Student: Which surface of the flagellar assembly factor FliW, from Spirochaetota, does this nanobody cover?
Target: MKIVTKAFGEIEISEKQKITVKDGLLGFEDIHDFVLLDFDEGSPFYWLQAEKIPEIAFLIVDPKLIIEDYELDVDAHDLEKLEIKNDEDMINFAIVTLNDNPAKTSVNLLGPIVINKVTHQAKQLISLSDKYSVRHPLLSQKEA
Starting binder: EVQLVESGGGLVQAGGSLRLSCVASGITYGLYYMAWYRQPPGNERDWVATIFDTNTFYADSVKGRFTVSRDNAKNTLYLQMNSLEPEDTATYYCWDVLRQIWGQGTLVTVSS

A model of the two together, with the target as the first chain:
């Protein structure tokens, strides 16, 4: 199936890439249908593209690549709503906020997106941990 | 395999101009979030310019003299450098932020 993206034009995707974000993302609560795009081999980033709105997409990253010991500490009721019973059934991502200086790019570790790998249902949750911030810098600053 | 290769560096007199290129190969999608950095001799790598989507941004030291641009039909990032000064002498690197890869660099030497 084909979708249109502002960043990459028209691209072909498979049904396995479709993600339904229940209740949407913060500030985009009316948009539920997304497509998860991976970049070329070796990239830690993914693109969460609104399926029907080319201009709306979110850069996301595996938070364990930012903080090695990152733990998903969220309300168990929210995990139940996603039908998540085991850690192996889920994947989580953190939204990246781009900066004009890439060394200042930051990651929202307080508002992870949690995806059920089987159902492809997702929600943006709120971490209960006091260890994480909404503007955590990327750990790769020396590589910049 | 994804690779970035810079070119266009060389020796130029103060006040002169150069255009650097960074050609990406082996990529699935086009270029989206790209930056130029430079490393003066004996110093740390400094940010120069960024392009993402249709927006461009510049370090204060190069604003008005340098222009970053992109041609996704050729998977190429450019840096137009005008009014060059000896302080611009450095190895210039392109950086693909989303793919987390650097080019190997191209040396620019600005003589007084």
């Amino acid at each position: 199936m084909k979708i249109v993206t502002k960043a990459f034009g028209e691209i072909e995707i498979s049904e396995k890439q479709k993600i339904t974000v229940k209740d949407g993302l913060l500030g985009f609560e009316d948009i539920h249908d997304f497509v998860l795009l991976d970049f070329d081999e070796g990239s830690p980033f993914y693109w969460l593209q609104a399926e029907k709105i080319p201009e709306i997409a979110f850069l996301i990253v595996d938070p364990k690549l930012i903080i090695e010991d990152y733990e998903l500490d969220v309300d168990a009721h929210d995990l139940e709503k996603l039908e998540i019973k085991n850690d192996e059934d889920m994947i989580n991502f953190a939204i990246v906020t781009l900066n004009d200086n890439p060394a200042k790019t930051s990651v929202n570790l307080l508002g992870p997106i949690v995806i059920n790998k089987v159902t492809h249902q997702a929600k943006q949750l709120i971490s209960l941990s006091d260890k994480y911030s909404v503007r955590h810098p990327l750990l790769s600053q020396k590589e910049a | 395999e994804v690779q970035l290769v810079e070119s266009g560096g060389g020796l130029v007199q103060a006040g002169g101009s150069l255009r650097l290129s960074c050609v990406a190969s082996g990529i699935t999608y086009g270029l989206y979030y790209m930056a130029w950095y430079r490393q003066p001799p004996g110093n740390e790598r400094d940010w120069v310019a960024t392009i993402f989507d249709t927006n461009t941004f510049y370090a204060d030291s190069v604003k008005g003299r340098f222009t970053v641009s992109r041609d996704n039909a050729k998977n190429t990032l450019y840096l137009q450098m005008n009014s060059l000064e000896p302080e611009d002498t450095a190895t210039y690197y392109c950086w693909d932020v989303l793919r987390q890869i650097w080019g190997q660099g191209t040396l620019v030497t600005v003589s007084s």

Tutor: Mostly loops, with some strand and helix, including aromatic Phe8, Phe39 and Phe45 and acidic Asp40 and Asp100. Numbering is sequential along each chain, not an antibody scheme. Every structure, gain, loss and tie here is computed rather than measured.

Student: In CDR1, Thr28 hydrogen-bonds to target Asp40. Is binding better after T28K, or not?

Tutor: Better, the prediction says. Lys28 keeps the backbone hydrogen bond and adds a salt bridge to target Asp38, while the pose shifts and binder Tyr29 gains contacts. A positive charge probably suits this acidic loop. This mutant becomes the incumbent, the design to beat.

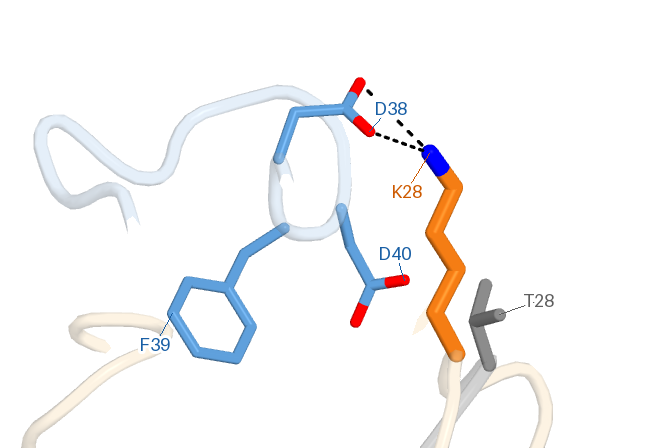
T28K beside target Asp38, Phe39 and Asp40, with the old side chain gray, the new orange and the target blue. Only one of the repeated predictions is pictured each time, with dashes for its possible hydrogen bonds; the text counts only contacts that most of the models share.

Student: Asp53 in CDR2 forms a salt bridge with target Lys6. How does D53F compare with the incumbent?

Tutor: Its predicted affinity falls far short, and no reliable pose emerges. Losing the charge or adding a bulky ring could be responsible.

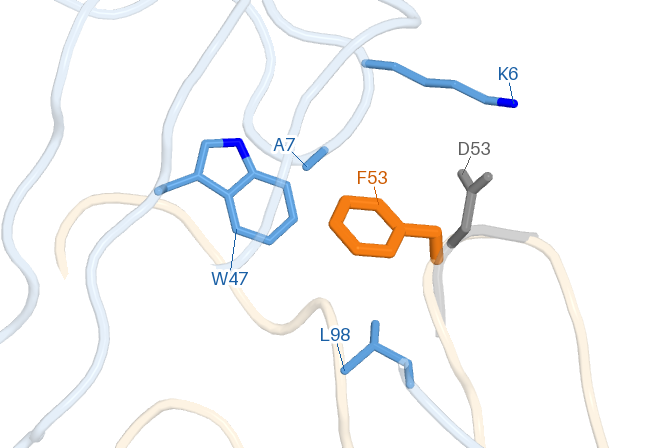
D53F laid onto the earlier pose, near target Lys6, Ala7, Trp47 and Leu98.

Student: Ile27 in CDR1 only grazes target Asp40. Does I27N retain less affinity?

Tutor: Yes, far less is predicted, with no dependable pose. The contacts don't explain it; perhaps isoleucine supports the loop's shape.

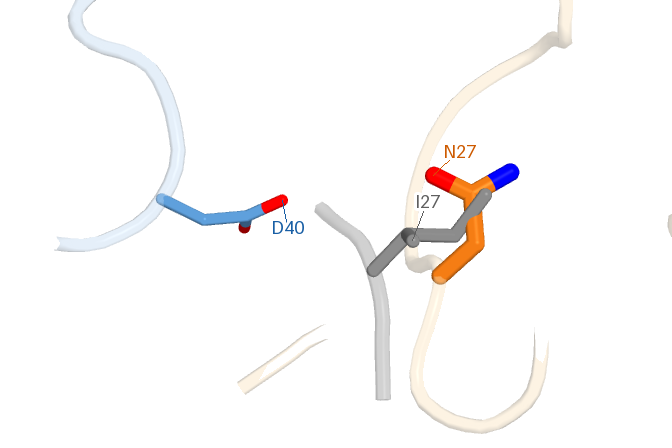
I27N laid onto the earlier pose, near target Asp40.

Student: Tyr32 in CDR1 rests against target Ala7, Phe8 and Trp47. Is Y32E worth it?

Tutor: Probably not; binding is predicted to fall. The binder sits differently, with Glu32 against target Pro102 and Leu139. The original nonpolar patch likely disfavors a charge.

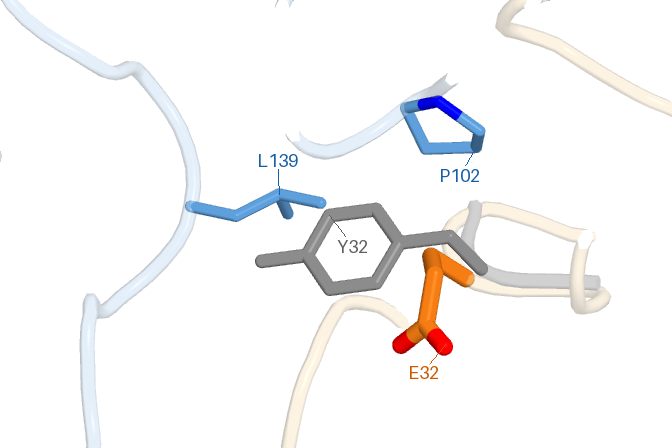
Y32E near target Pro102 and Leu139, with the old binder laid onto the new pose.

Student: The binder's Leu98, in CDR3, touches target Phe39 and Leu59 and hydrogen-bonds to Ser43 through its backbone. What happens with L98A?

Tutor: Predicted binding deteriorates. The backbone bond survives, but both hydrophobic contacts go, presumably because alanine is too short.

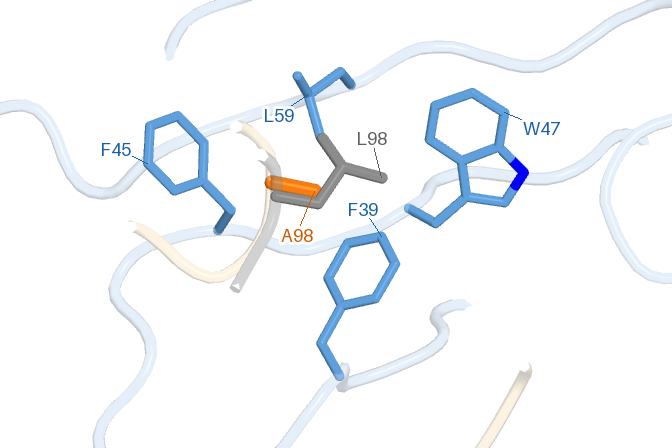
L98A among target Phe39, Phe45, Trp47 and Leu59.

Student: Tyr33 in CDR1 lies against target Leu98 and Pro102, hydrogen-bonding to Thr105 and the Asn99 backbone. Evaluate Y33F.

Tutor: It is predicted to underperform the incumbent badly, with no trustworthy pose. Only the hydroxyl is removed, so its hydrogen bonds probably matter.

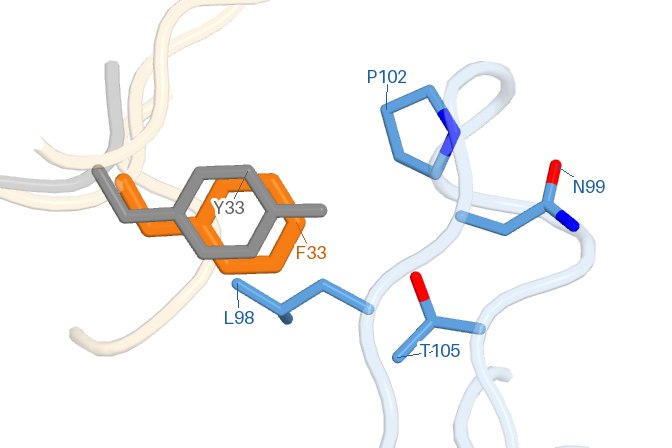
Y33F near target Leu98, Asn99, Pro102 and Thr105.

Student: Tyr29 in CDR1 contacts target Phe8, Ile11, Leu37 and Phe39, and hydrogen-bonds to the Asp38 backbone. Is binding better after Y29W?

Tutor: Not better; essentially unchanged in the prediction, so tyrosine stays. Trp29 keeps that bond and all the packing except Leu37. Either large ring seems to serve.

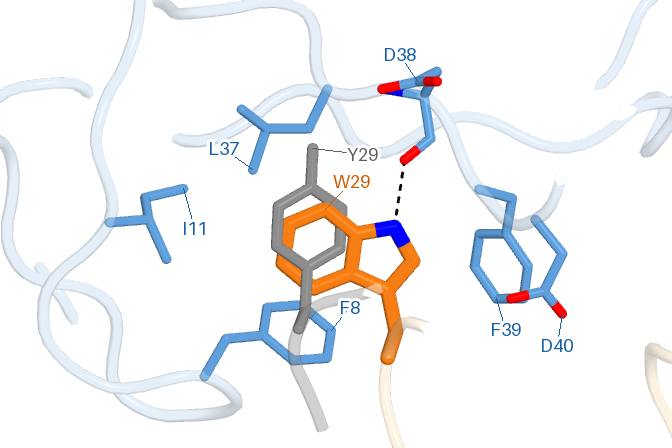
Y29W among target Phe8, Ile11, Leu37, Asp38, Phe39 and Asp40.

Student: Arg99 in CDR3 makes a salt bridge with target Asp40. How does R99S compare?

Tutor: It falls well short in predicted affinity, and its placement is uncertain. Serine lacks the charge and reach that this pairing likely needs.

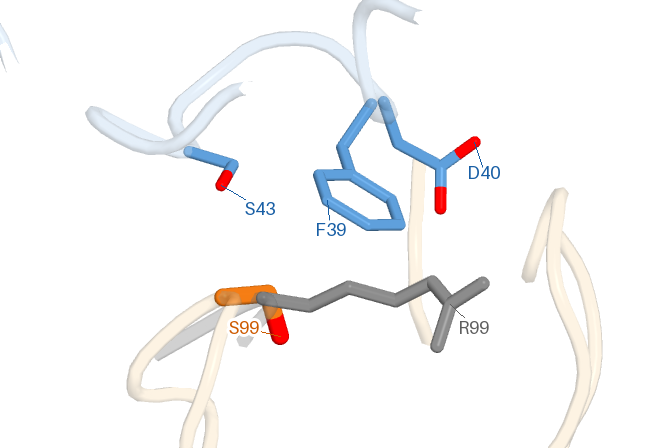
R99S laid onto the earlier pose, near target Phe39, Asp40 and Ser43.

Student: Val97 in CDR3 touches target Pro102. Does V97R retain less affinity?

Tutor: Yes, much less is expected, and no convincing pose appears. A long, charged side chain may fit poorly in these largely nonpolar surroundings.

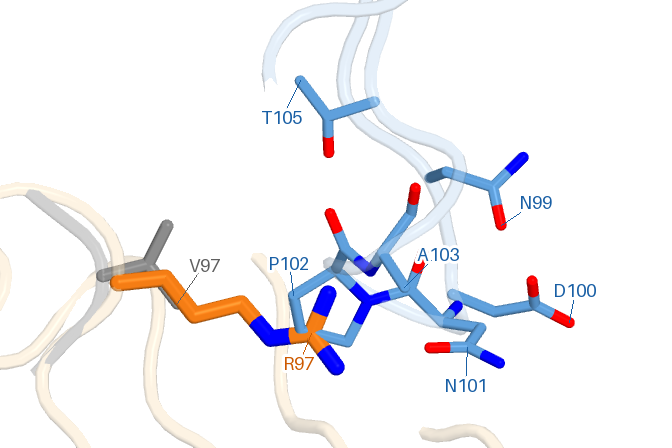
V97R laid onto the earlier pose, near target Asn99 through Ala103 and Thr105.

Student: Back to binder Tyr32, against target Ala7, Phe8 and Trp47. Is Y32D worth it?

Tutor: Probably not; weaker binding is predicted, without a reliable pose. Like glutamate, aspartate offers charge where an aromatic face seems preferred.

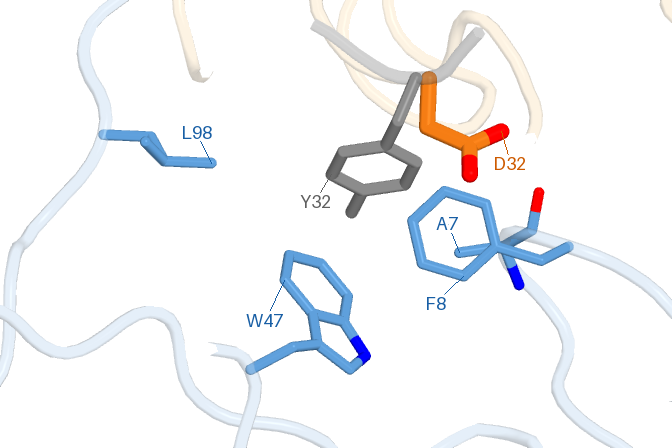
Y32D laid onto the earlier pose, near target Ala7, Phe8, Trp47 and Leu98.

Student: Binder Tyr29 covers target Phe8, Ile11, Leu37 and Phe39. What happens with Y29H?

Tutor: Modelled binding weakens. His29 still bonds to the target's Asp38 backbone but loses Ile11 and Leu37. Its smaller, more polar ring probably covers too little of the patch.

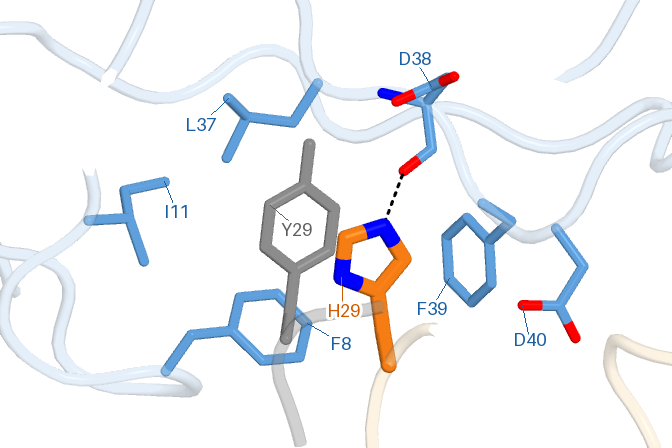
His29 and the original tyrosine beside target Phe8, Ile11 and Leu37 through Asp40, for Y29H.

Student: Leu31 in CDR1 just brushes target Ala7. Evaluate L31P.

Tutor: It roughly matches the incumbent in predicted binding and isn't kept. Pro31 makes no lasting target contact, so this side chain likely contributes little.

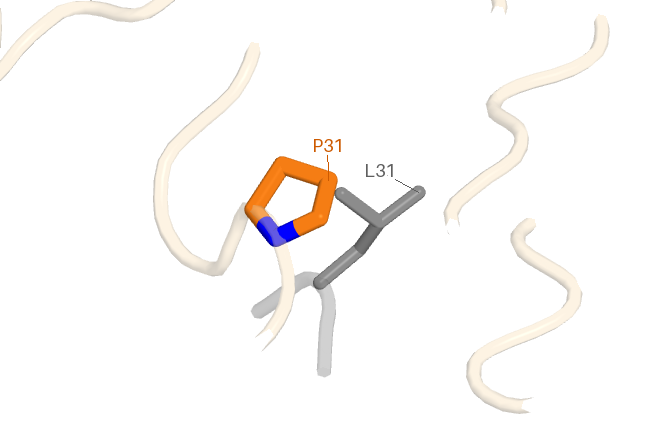
L31P, with no target residue close enough to draw.

Student: Again, binder Val97 touches target Pro102. Is binding better after V97L, or not?

Tutor: Far better, by prediction, and this becomes the incumbent. Leu97 meets target Phe45 and Leu98, while the binder's framework Trp47 picks up Pro102. Longer hydrophobic reach seems to outweigh the loss of some polar links, including binder Asp53 to target Lys6 and binder Tyr33 to target Thr105.

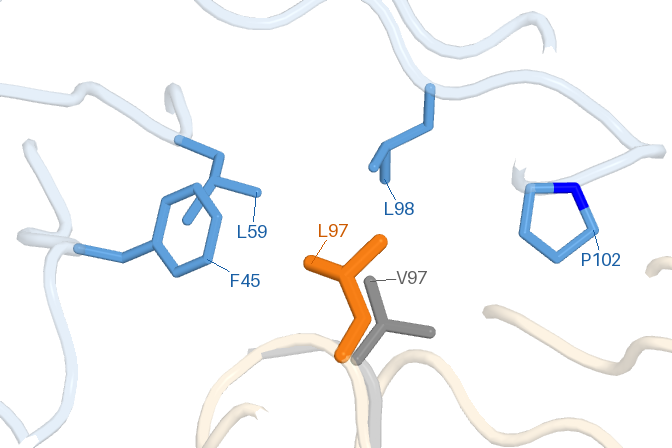
V97L among target Phe45, Leu59, Leu98 and Pro102.

Student: With binder Leu97 now against target Phe45 and Leu98, how does L97S compare?

Tutor: Its computed affinity falls far short, with no credible pose. Small, polar serine presumably leaves that hydrophobic space unfilled.

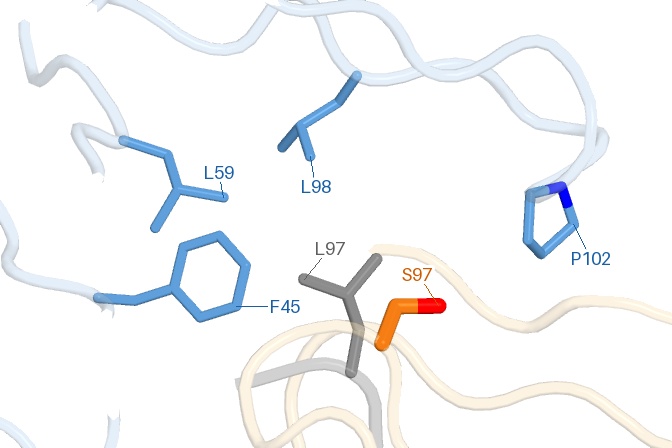
L97S near target Phe45, Leu59, Leu98 and Pro102.

Student: Binder Leu31 now skims target Ala7 and Phe8. Does L31W retain less affinity?

Tutor: No, about the same is predicted, and leucine stays. Trp31 hardly reaches them either. Together with proline, it suggests a tolerant position at the rim.

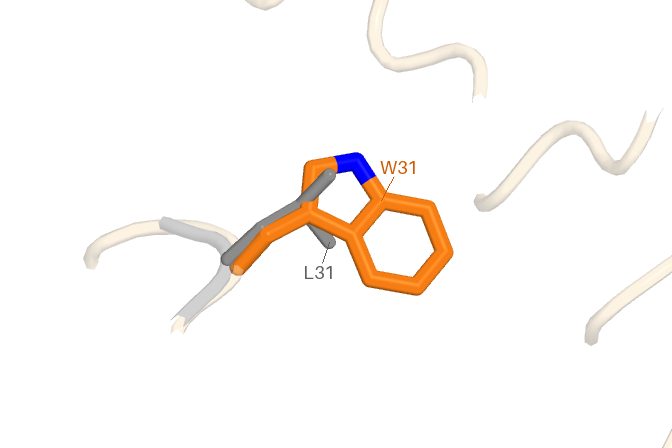
L31W, with no target residue near enough to show.

Student: Binder Tyr32 now contacts target Ala7, Phe8, Trp47 and Leu98. Is Y32I worth it?

Tutor: Probably not; a large drop is predicted. Ile32 keeps only Phe8, and binder Lys28 loses its salt bridge to target Asp38. Hydrophobicity alone seems insufficient without the broad ring.

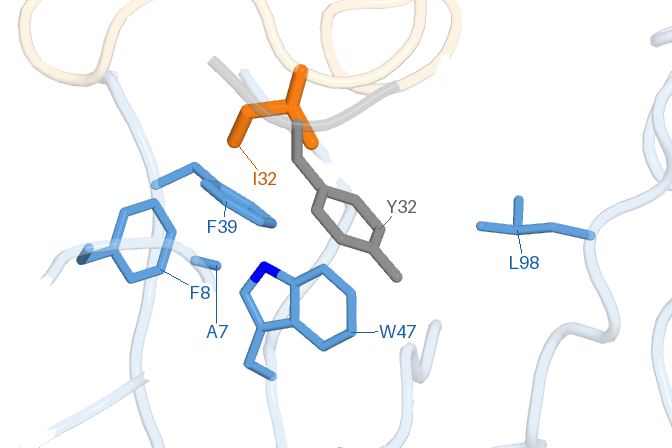
Y32I among target Ala7, Phe8, Phe39, Trp47 and Leu98.

Student: In this incumbent, Tyr33 touches target Leu98 and Pro102 and hydrogen-bonds only to the Asn99 backbone. What happens with Y33F here?

Tutor: Predicted binding deteriorates sharply. Phe33 holds only target Leu98. The hydroxyl appears important even without the Thr105 bond.

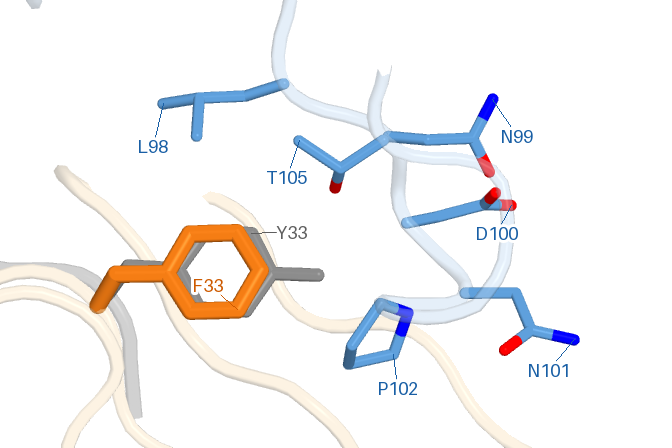
Y33F beside target Leu98 through Pro102 and Thr105.

Student: Which design is best overall?

Tutor: The one carrying T28K and V97L, with a confidently modelled interface and far better predicted binding than the start.
Final binder: EVQLVESGGGLVQAGGSLRLSCVASGIKYGLYYMAWYRQPPGNERDWVATIFDTNTFYADSVKGRFTVSRDNAKNTLYLQMNSLEPEDTATYYCWDLLRQIWGQGTLVTVSS

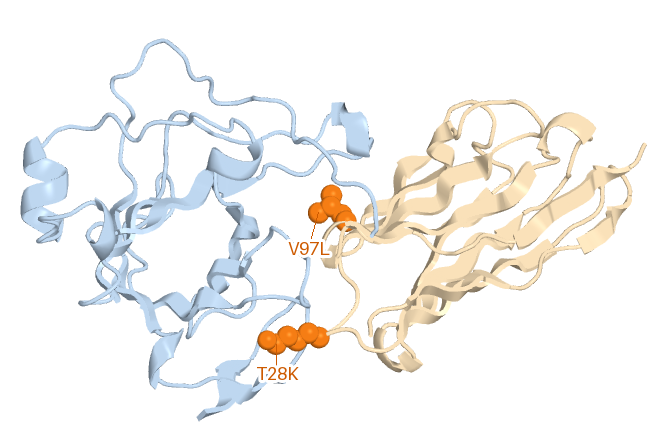
The final complex, target pale blue and binder pale orange, with the changed side chains as orange spheres.

Student: So what does this target want from a binder?

Tutor: The predictions favor positive charges at binder positions 28 and 99, facing target Asp38 and Asp40. They favor a large aromatic at 29 and tyrosine at 32, flanking target Phe8, and tyrosine at 33, with its hydroxyl available to the target's Asn99 backbone. Leucines at binder 97 and 98 suit the hydrophobic surface formed by target Phe39, Phe45, Leu59 and Leu98.

Binder position 31 looks tolerant, whereas Ile27 and Asp53 are best left alone, for reasons the contacts don't settle. The predictions argue against acids or isoleucine at 32, arginine or serine at 97, smaller side chains at 29, 98 or 99, and removing the hydroxyl at 33.